The target is nuclear receptor 2C2-associated protein.

Target sequence: MTSVIKDASSIRVSSVLNRDVKQFGKKYMFDDDVETCWNSDSGLPQYVILDFTEPVHVNELRIKFQGGFVGKDCQVQASNGESEFTHVTDFYPEDINSLQVFKVNDFPKGSTKVKILFAGSTDFFGRITIYKLDLLGGVS

Starting nanobody (VHH), numbered sequentially along the chain: QLQLVESGGGLVQAGGSMRLSCAASGSLIPSDGGWHRQAPGKQRELVAAIIGETIIYDDSVKGRFTISRDNTKNTVYLQMNSLKVEDTAVYYCARTVLTRRLHRYWGQGTQVTVSS

Co-folded model of the target and the binder:
């Protein structure tokens, strides 16, 4: 079981604080730097979407938030590229800074898109801050 | 760093009014403000929050409490009208500062006691 992040052909996020990609952009979730992070703008829902050129499977989600800006009522969703996103699993992060690990069961075969949906936030204005996001599984 | 100074609490009779203040001092400029409260034996809960032009109130205080701010004084206010015994709590100011990330700061709390 290995990270599939390196296999993504594109990664998109719902929003970036003040639209300032240079300081708060999505790349800071994947740079292995404990001091950098993606900061979303206000509003809900927030999300991260990963596209793949080949089908993948995901067994585990690893995520590190900034306490106070943690996702609530979150979902992993998947698509085969031709259909709408479908629900795969719910996960419920704690409002803490440490890395949290969530198992993903029954990941659909043939999936080329993965969406991490944050339906809510522990921030009342809907902001999310993520230092690290990782998906473990493989290219199928 | 940011320091928050809360003031305006105390004892008031039910039906009365009170205004809380939260002044921020230091070199950092907060981007938002809010008030939370904690009654004995209960969890801290949101009362009101303000960012830009957006204001949020808890349903239990809507119509009775008003949050506002004065950016020239770096201060956030909570005007509390038609106070009820159930409003008795320690009230905490919360402010957020943006540096390379969002940081939340809390005041030390101010007691509000509403007597019947």
């Amino acid at each position: 079981m290995t990270s599939v992040i390196k296999d993504a052909s594109s990664i998109r996020v719902s929003s970036v604080l003040n639209r300032d990609v240079k300081q708060f952009g999505k790349k800071y979730m994947f740079d292995d730097d404990v001091e950098t992070c993606w900061n979303s703008d206000s509003g809900l829902p927030q999300y991260v979407i990963l596209d793949f050129t080949e089908p993948v499977h995901v067994n585990e989600l690893r995520i590190k938030f900034q306490g106070g800006f943690v996702g609530k009522d979150c979902q992993v969703q998947a698509s085969n590229g031709e259909s709408e996103f479908t629900h795969v699993t719910d996960f419920y992060p704690e409002d803490i800074n440490s890395l949290q690990v969530f198992k993903v069961n029954d990941f659909p075969k043939g999936s080329t898109k993965v969406k991490i949906l944050f339906a809510g936030s522990t921030d009342f204005f809907g902001r999310i801050t993520i230092y690290k996001l990782d998906l473990l599984g493989g290219v199928s | 760093q940011l320091q928050l100074v809360e003031s305006g609490g105390g004892l008031v009779q039910a039906g009365g009014s009170m205004r809380l203040s939260c002044a921020a001092s230091g070199s950092l400029i907060p981007s938002d403000g809010g008030w939370h409260r904690q009654a004995p034996g209960k969890q801290r809960e949101l009362v009101a929050a303000i960012i830009g032009e957006t204001i949020i109130y808890d349903d239990s205080v809507k119509g009775r409490f008003t949050i506002s701010r004065d950016n020239t004084k770096n201060t956030v206010y909570l005007q509390m009208n038609s106070l009820k015994v159930e409003d008795t709590a320690v009230y905490y100011c919360a402010r957020t500062v943006l540096t390379r990330r969002l940081h939340r700061y809390w005041g030390q709390g101010t007691q509000v006691t509403v007597s019947s």

All structures and binding effects described here are predicted rather than measured.

## Mutant I51K

The replacement I51K probably gives tighter binding than the starting sequence. In CDR2, Ile51 rests against the target's Phe125. Lysine keeps that contact, packs against the target's Arg127 and forms a hydrogen bond to its Ser42. A hydrocarbon stem with a polar tip appears to suit this mixed surface, and the mutant becomes the parent sequence.

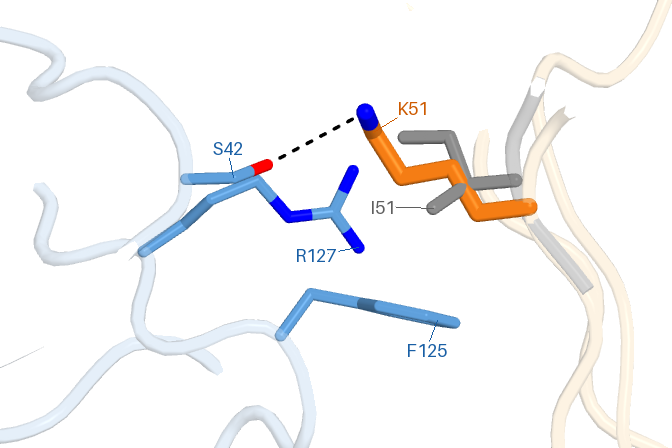
I51K, with the old side chain in gray, the new one in orange and target residues Ser42, Phe125 and Arg127 in blue. These views use one predicted model apiece and draw its polar contacts as dashes; the text counts only contacts that most of the models share.

## Mutant D32V

The D32V mutant's predicted affinity sinks far below that of the parent sequence. Asp32 in CDR1 forms a salt bridge with the target's Arg127, whereas the valine mutant cannot be placed reliably on the target. Valine has no charge to offer, which suggests that the ion pair anchors the interface. Asp32 is kept.

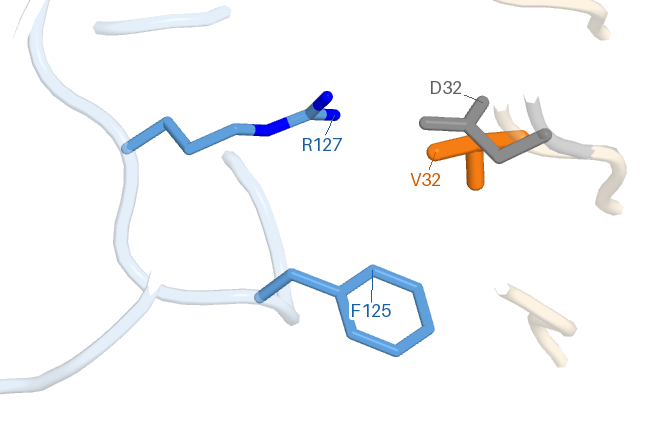
D32V beside target residues Phe125 and Arg127.

## Mutant R104S

There is reason to expect that R104S weakens binding. Arg104 in CDR3 lies against the target's Phe69 and pairs with its Asp123, although it also approaches the like charge of target Arg127. Serine only grazes Phe69. The lost packing and salt bridge seem to outweigh any relief from repulsion, so arginine stays.

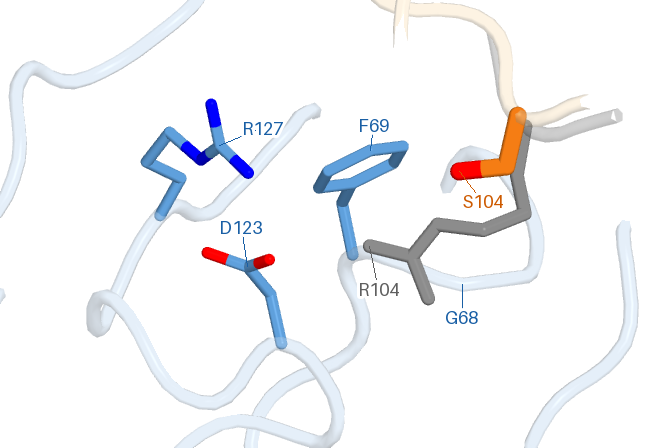
R104S with target residues Phe69, Asp123 and Arg127.

## Mutant L102K

L102K is flagged as a probably much looser binder than the parent sequence. Leu102 in CDR3 sits among the target's Leu17, Phe69 and Arg127; with lysine, no dependable binding arrangement emerges. A positive charge is presumably costly between hydrophobic groups and beside an arginine. The replacement is dropped.

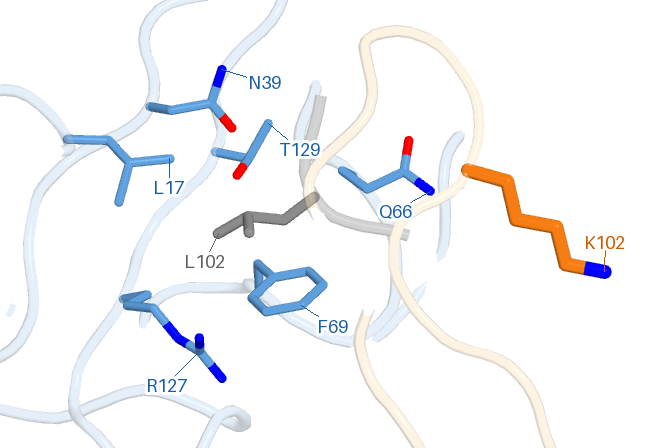
L102K laid onto the pose of the parent sequence, near target residues Leu17, Phe69 and Arg127.

## Mutant K51W

The computed affinity of K51W falls below that of the parent sequence. Tryptophan preserves the CDR2 contacts with the target's Phe125 and Arg127 and reaches its Leu17, but meets target Ser42 without a hydrogen bond. Broader packing apparently fails to repay that polar interaction, and Lys51 remains.

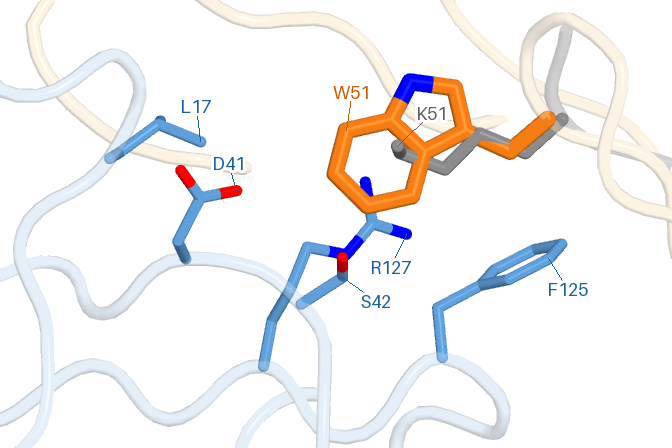
K51W among target residues Leu17, Ser42, Phe125 and Arg127.

## Mutant L98K

L98K is expected to make binding much weaker. At this CDR3 position, leucine and lysine both lie against the target's Leu17 and its helical Phe24. Since the partners are unchanged, the likely cause is a poorer match between a charged, flexible side chain and this hydrophobic patch. Leu98 is retained.

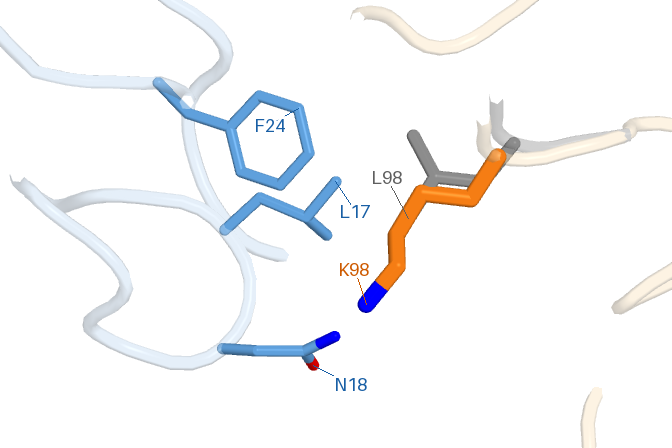
L98K beside target residues Leu17, Asn18 and Phe24.

## Mutant R101Q

In predicted binding, R101Q is about indistinguishable from the parent sequence. Arg101 in CDR3 forms a salt bridge with the target's Glu35, and both packs against and hydrogen-bonds to its Tyr131. Glutamine keeps only the tyrosine interactions, implying that the salt bridge brings little net benefit. The parent sequence is unchanged.

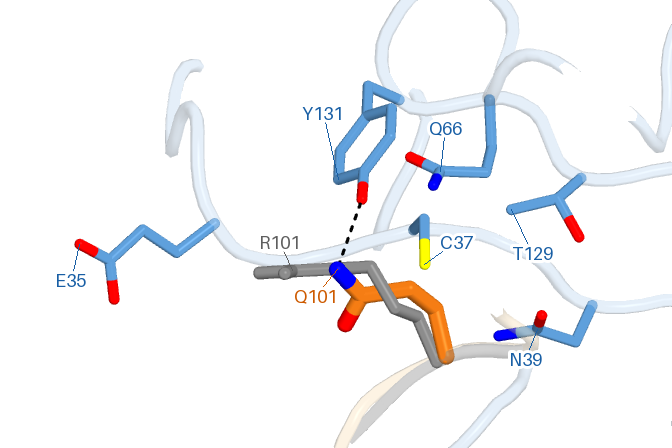
R101Q with target residues including Glu35 and Tyr131.

## Mutant R101A

The R101A mutant's modelled affinity rises far above that of the parent sequence. Alanine gives up the salt bridge and hydrogen bond of arginine, and only brushes the target's Cys37, Asn39, Gln66, Thr129 and Tyr131. Meanwhile, the backbone of binder Arg100 gains a hydrogen bond to target Asn39. Removing bulk may let CDR3 settle more comfortably against the target's strands. R101A is carried forward alongside I51K.

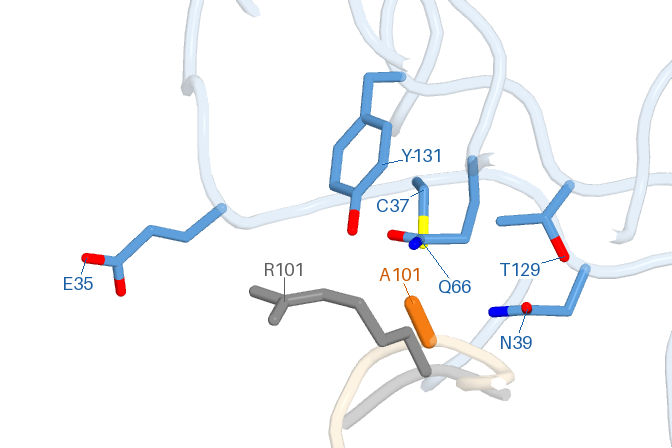
R101A among target residues Glu35, Cys37, Asn39, Gln66, Thr129 and Tyr131.

## Mutant A101G

There is reason to expect that A101G makes binding neither stronger nor weaker. Glycine retains faint contact with just Cys37 and Asn39 of the target. Binder Arg100 loses its backbone hydrogen bond, while binder His103 gains packing and a hydrogen bond with target Gln66. These changes may offset each other, and small size appears to be the main requirement at position 101. Alanine stays.

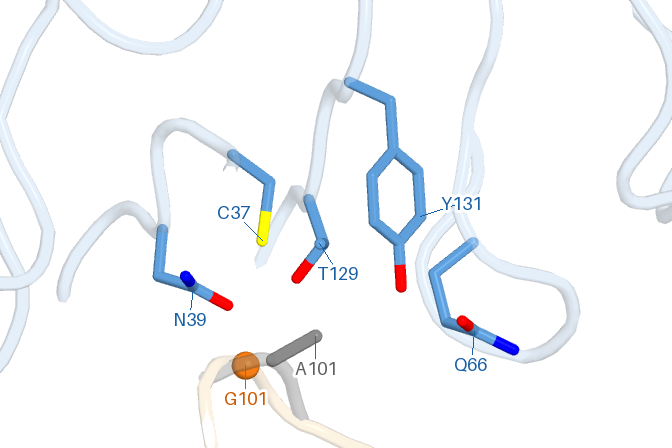
A101G near target residues Cys37, Asn39 and Gln66.

## Mutant S31I

S31I is predicted to bind more tightly than the parent sequence. Both serine and isoleucine at this CDR1 position make only marginal contact with the target's Arg127, and binder Lys51 ceases to pack against that arginine. The contacts do not explain the gain. S31I joins the parent sequence.

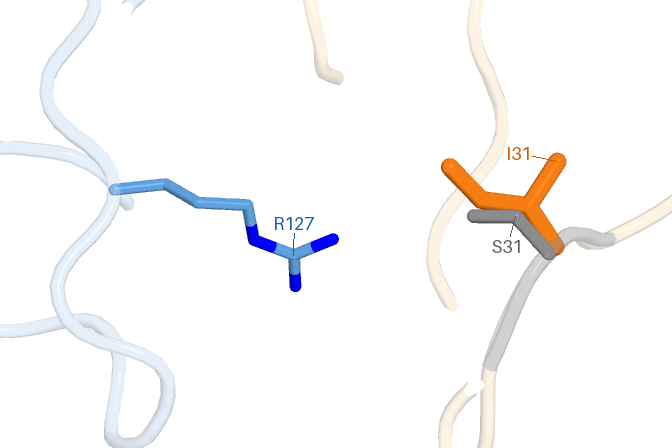
S31I beside target residue Arg127.

## Mutant D32K

The D32K mutant's predicted affinity drops far below that of the parent sequence. Lysine puts a positive charge where Asp32 pairs with the target's Arg127, and no convincing complex results. Together with the valine mutant, this points to a need for negative charge here. Aspartate is kept.

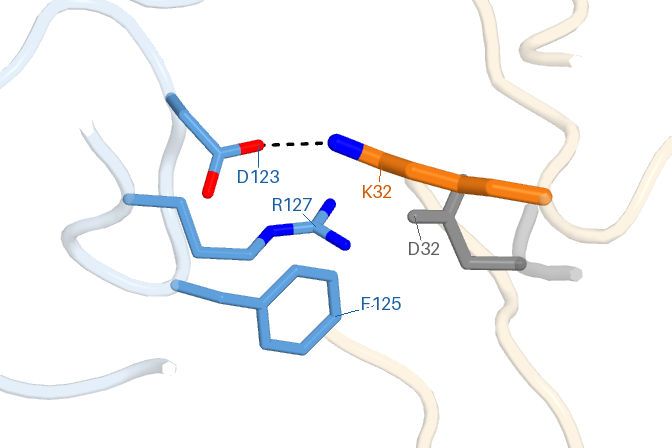
D32K with target residues Asp123, Phe125 and Arg127.

## Mutant H103V

H103V is expected to leave binding about the same. His103 in CDR3 skims the target's Gln66, Phe69 and Tyr131, and valine skims only the first two. There seems to be little interaction to lose, and the replacement is not adopted.

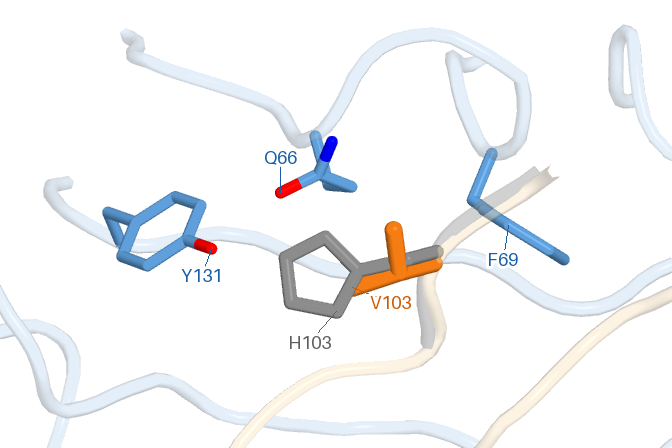
H103V near target residues Gln66, Phe69 and Tyr131.

## Mutant T54W

T54W comes out roughly equal to the parent sequence in computed binding. Thr54 in CDR2 leans on the target's Phe125, and tryptophan extends the contact to its Ser42. The position appears to have room for a large ring without profiting from it, so threonine remains.

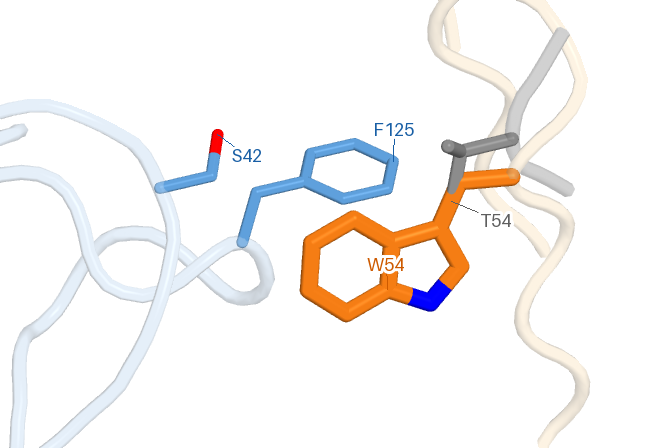
T54W beside target residues Ser42 and Phe125.

## Mutant L102T

The modelled affinity of L102T falls far below that of the parent sequence. Threonine preserves this position's backbone hydrogen bond to target Asn39 and its packing against target Phe69, and adds a hydrogen bond to target Thr129. However, it loses leucine's contacts with the target's Leu17 and Arg127. Filling the site with nonpolar surface seems to matter more than an extra hydrogen bond. Leu102 stays.

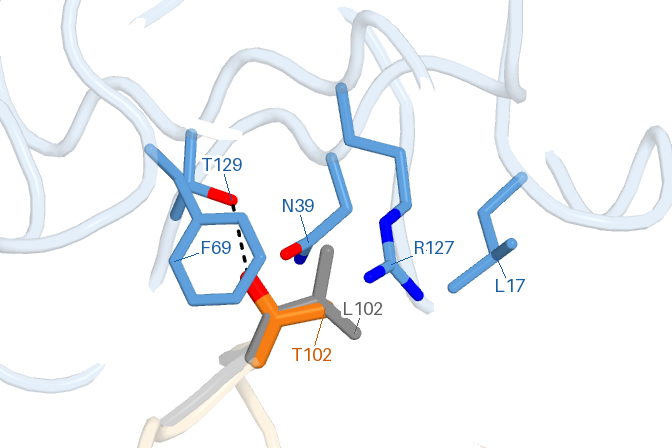
L102T among target residues Leu17, Asn39, Phe69, Arg127 and Thr129.

## Mutant I31A

There is reason to expect that I31A weakens binding. The light contact of Ile31 with the target's Arg127 gives way to no consistent contact at all, while binder Lys51 packs against that arginine again. Isoleucine may help to shape CDR1, though the contacts do not establish this. It is retained.

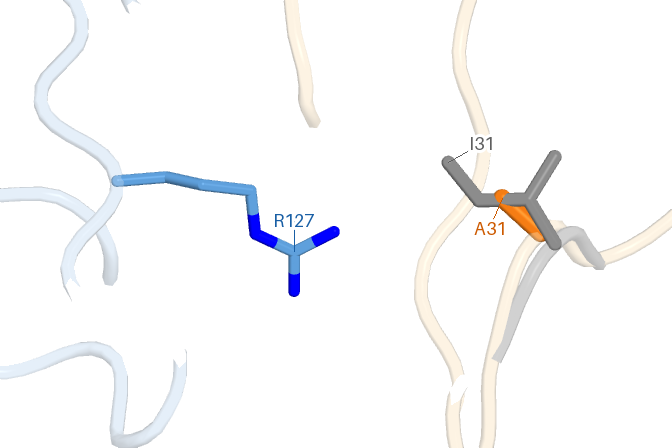
I31A beside target residue Arg127.

## Mutant H103R

H103R is predicted to bind much like the parent sequence. Arginine makes glancing contact with the target's Gln66 and Phe69 and loses histidine's slight touch on its Tyr131. As with valine, the result suggests that this side chain contributes little. Histidine is left in place.

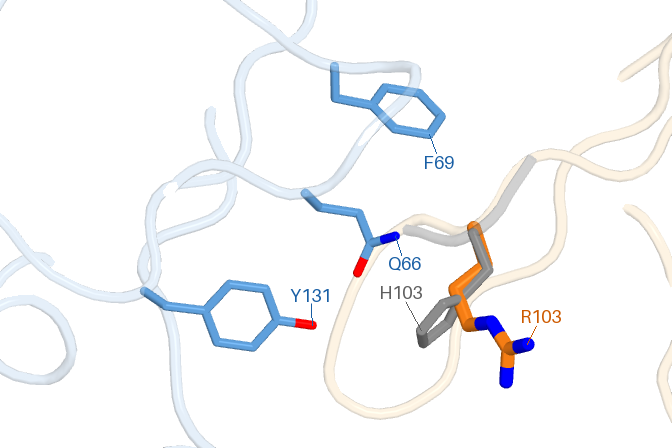
H103R near target residues Gln66, Phe69 and Tyr131.

## Mutant L98W

The L98W mutant's computed affinity sinks far below that of the parent sequence. Tryptophan meets the same target residues as leucine, Leu17 and Phe24, so the contacts alone do not account for the loss. Because lysine also fares poorly, the patch may select for leucine's size and shape as well as its hydrophobicity. Leu98 is kept.

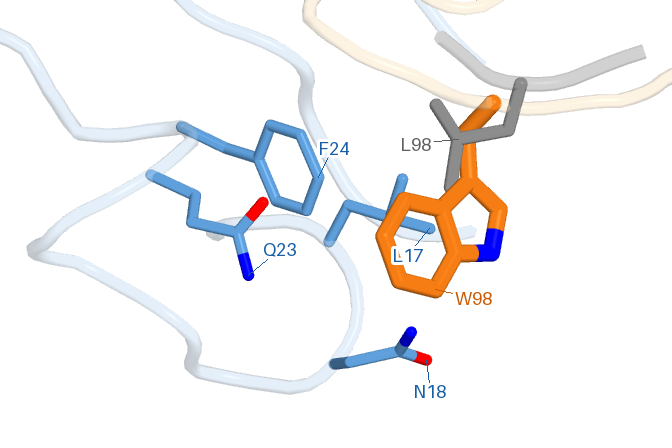
L98W with target residues Leu17, Asn18, Gln23 and Phe24.

## Mutant A101Y

A101Y is expected to make binding much weaker. Where alanine touches lightly, tyrosine packs against the target's Cys37, Gln66 and Tyr131. Binder Asp32 and Ala49 also gain contacts with target Phe125 and Phe124, respectively. Despite these additions, the ring probably hinders the seating of CDR3, consistent with alanine and glycine faring better than arginine and glutamine. The replacement is discarded.

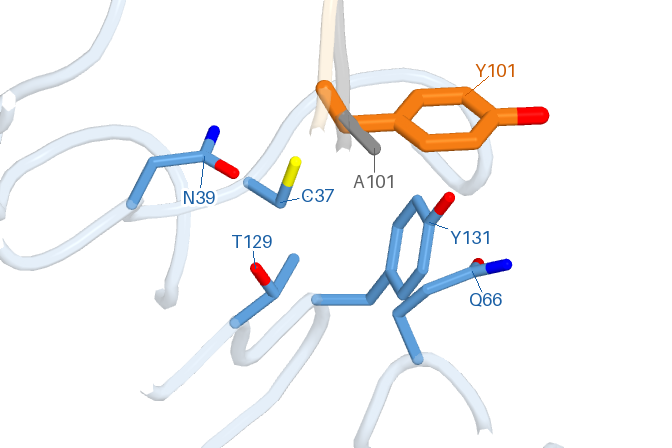
A101Y among target residues Cys37, Gln66 and Tyr131.

## The resulting design

The best design overall is S31I/I51K/R101A. It is predicted to bind far better than the starting nanobody, and its interface is modelled with confidence.

Final sequence: QLQLVESGGGLVQAGGSMRLSCAASGSLIPIDGGWHRQAPGKQRELVAAIKGETIIYDDSVKGRFTISRDNTKNTVYLQMNSLKVEDTAVYYCARTVLTRALHRYWGQGTQVTVSS

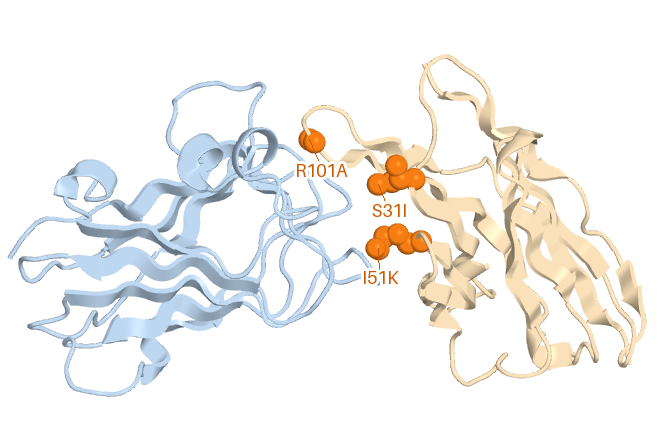
The final complex, with the target in pale blue, the binder in pale orange and the S31I/I51K/R101A side chains as orange spheres.

The predictions favor a binder that combines two well-fitted hydrophobic contacts with two ion pairs. Binder Leu98 covers the target's Leu17 and Phe24, and binder Leu102 fills the space among its Leu17, Phe69 and Arg127. Binder Asp32 and Arg104 supply the countercharges to target Arg127 and Asp123, respectively. The binder's His36, Leu46, Ala49 and Ile56 cover the target's Phe124 and Phe125 pair, although no mutant tests their importance.

Around this core, the predictions favor a very small residue at binder position 101, lysine at 51 to reach target Ser42, and isoleucine at 31 for reasons that remain unclear. Positions 54 and 103 tolerate the replacements tried. The changes predicted to be harmful are removing the charge at 32 or 104, reversing it at 32, placing lysine or tryptophan at 98, introducing a polar or charged residue at 102, exchanging Lys51 for tryptophan, and adding bulk at 101, even when that bulk brings more contacts.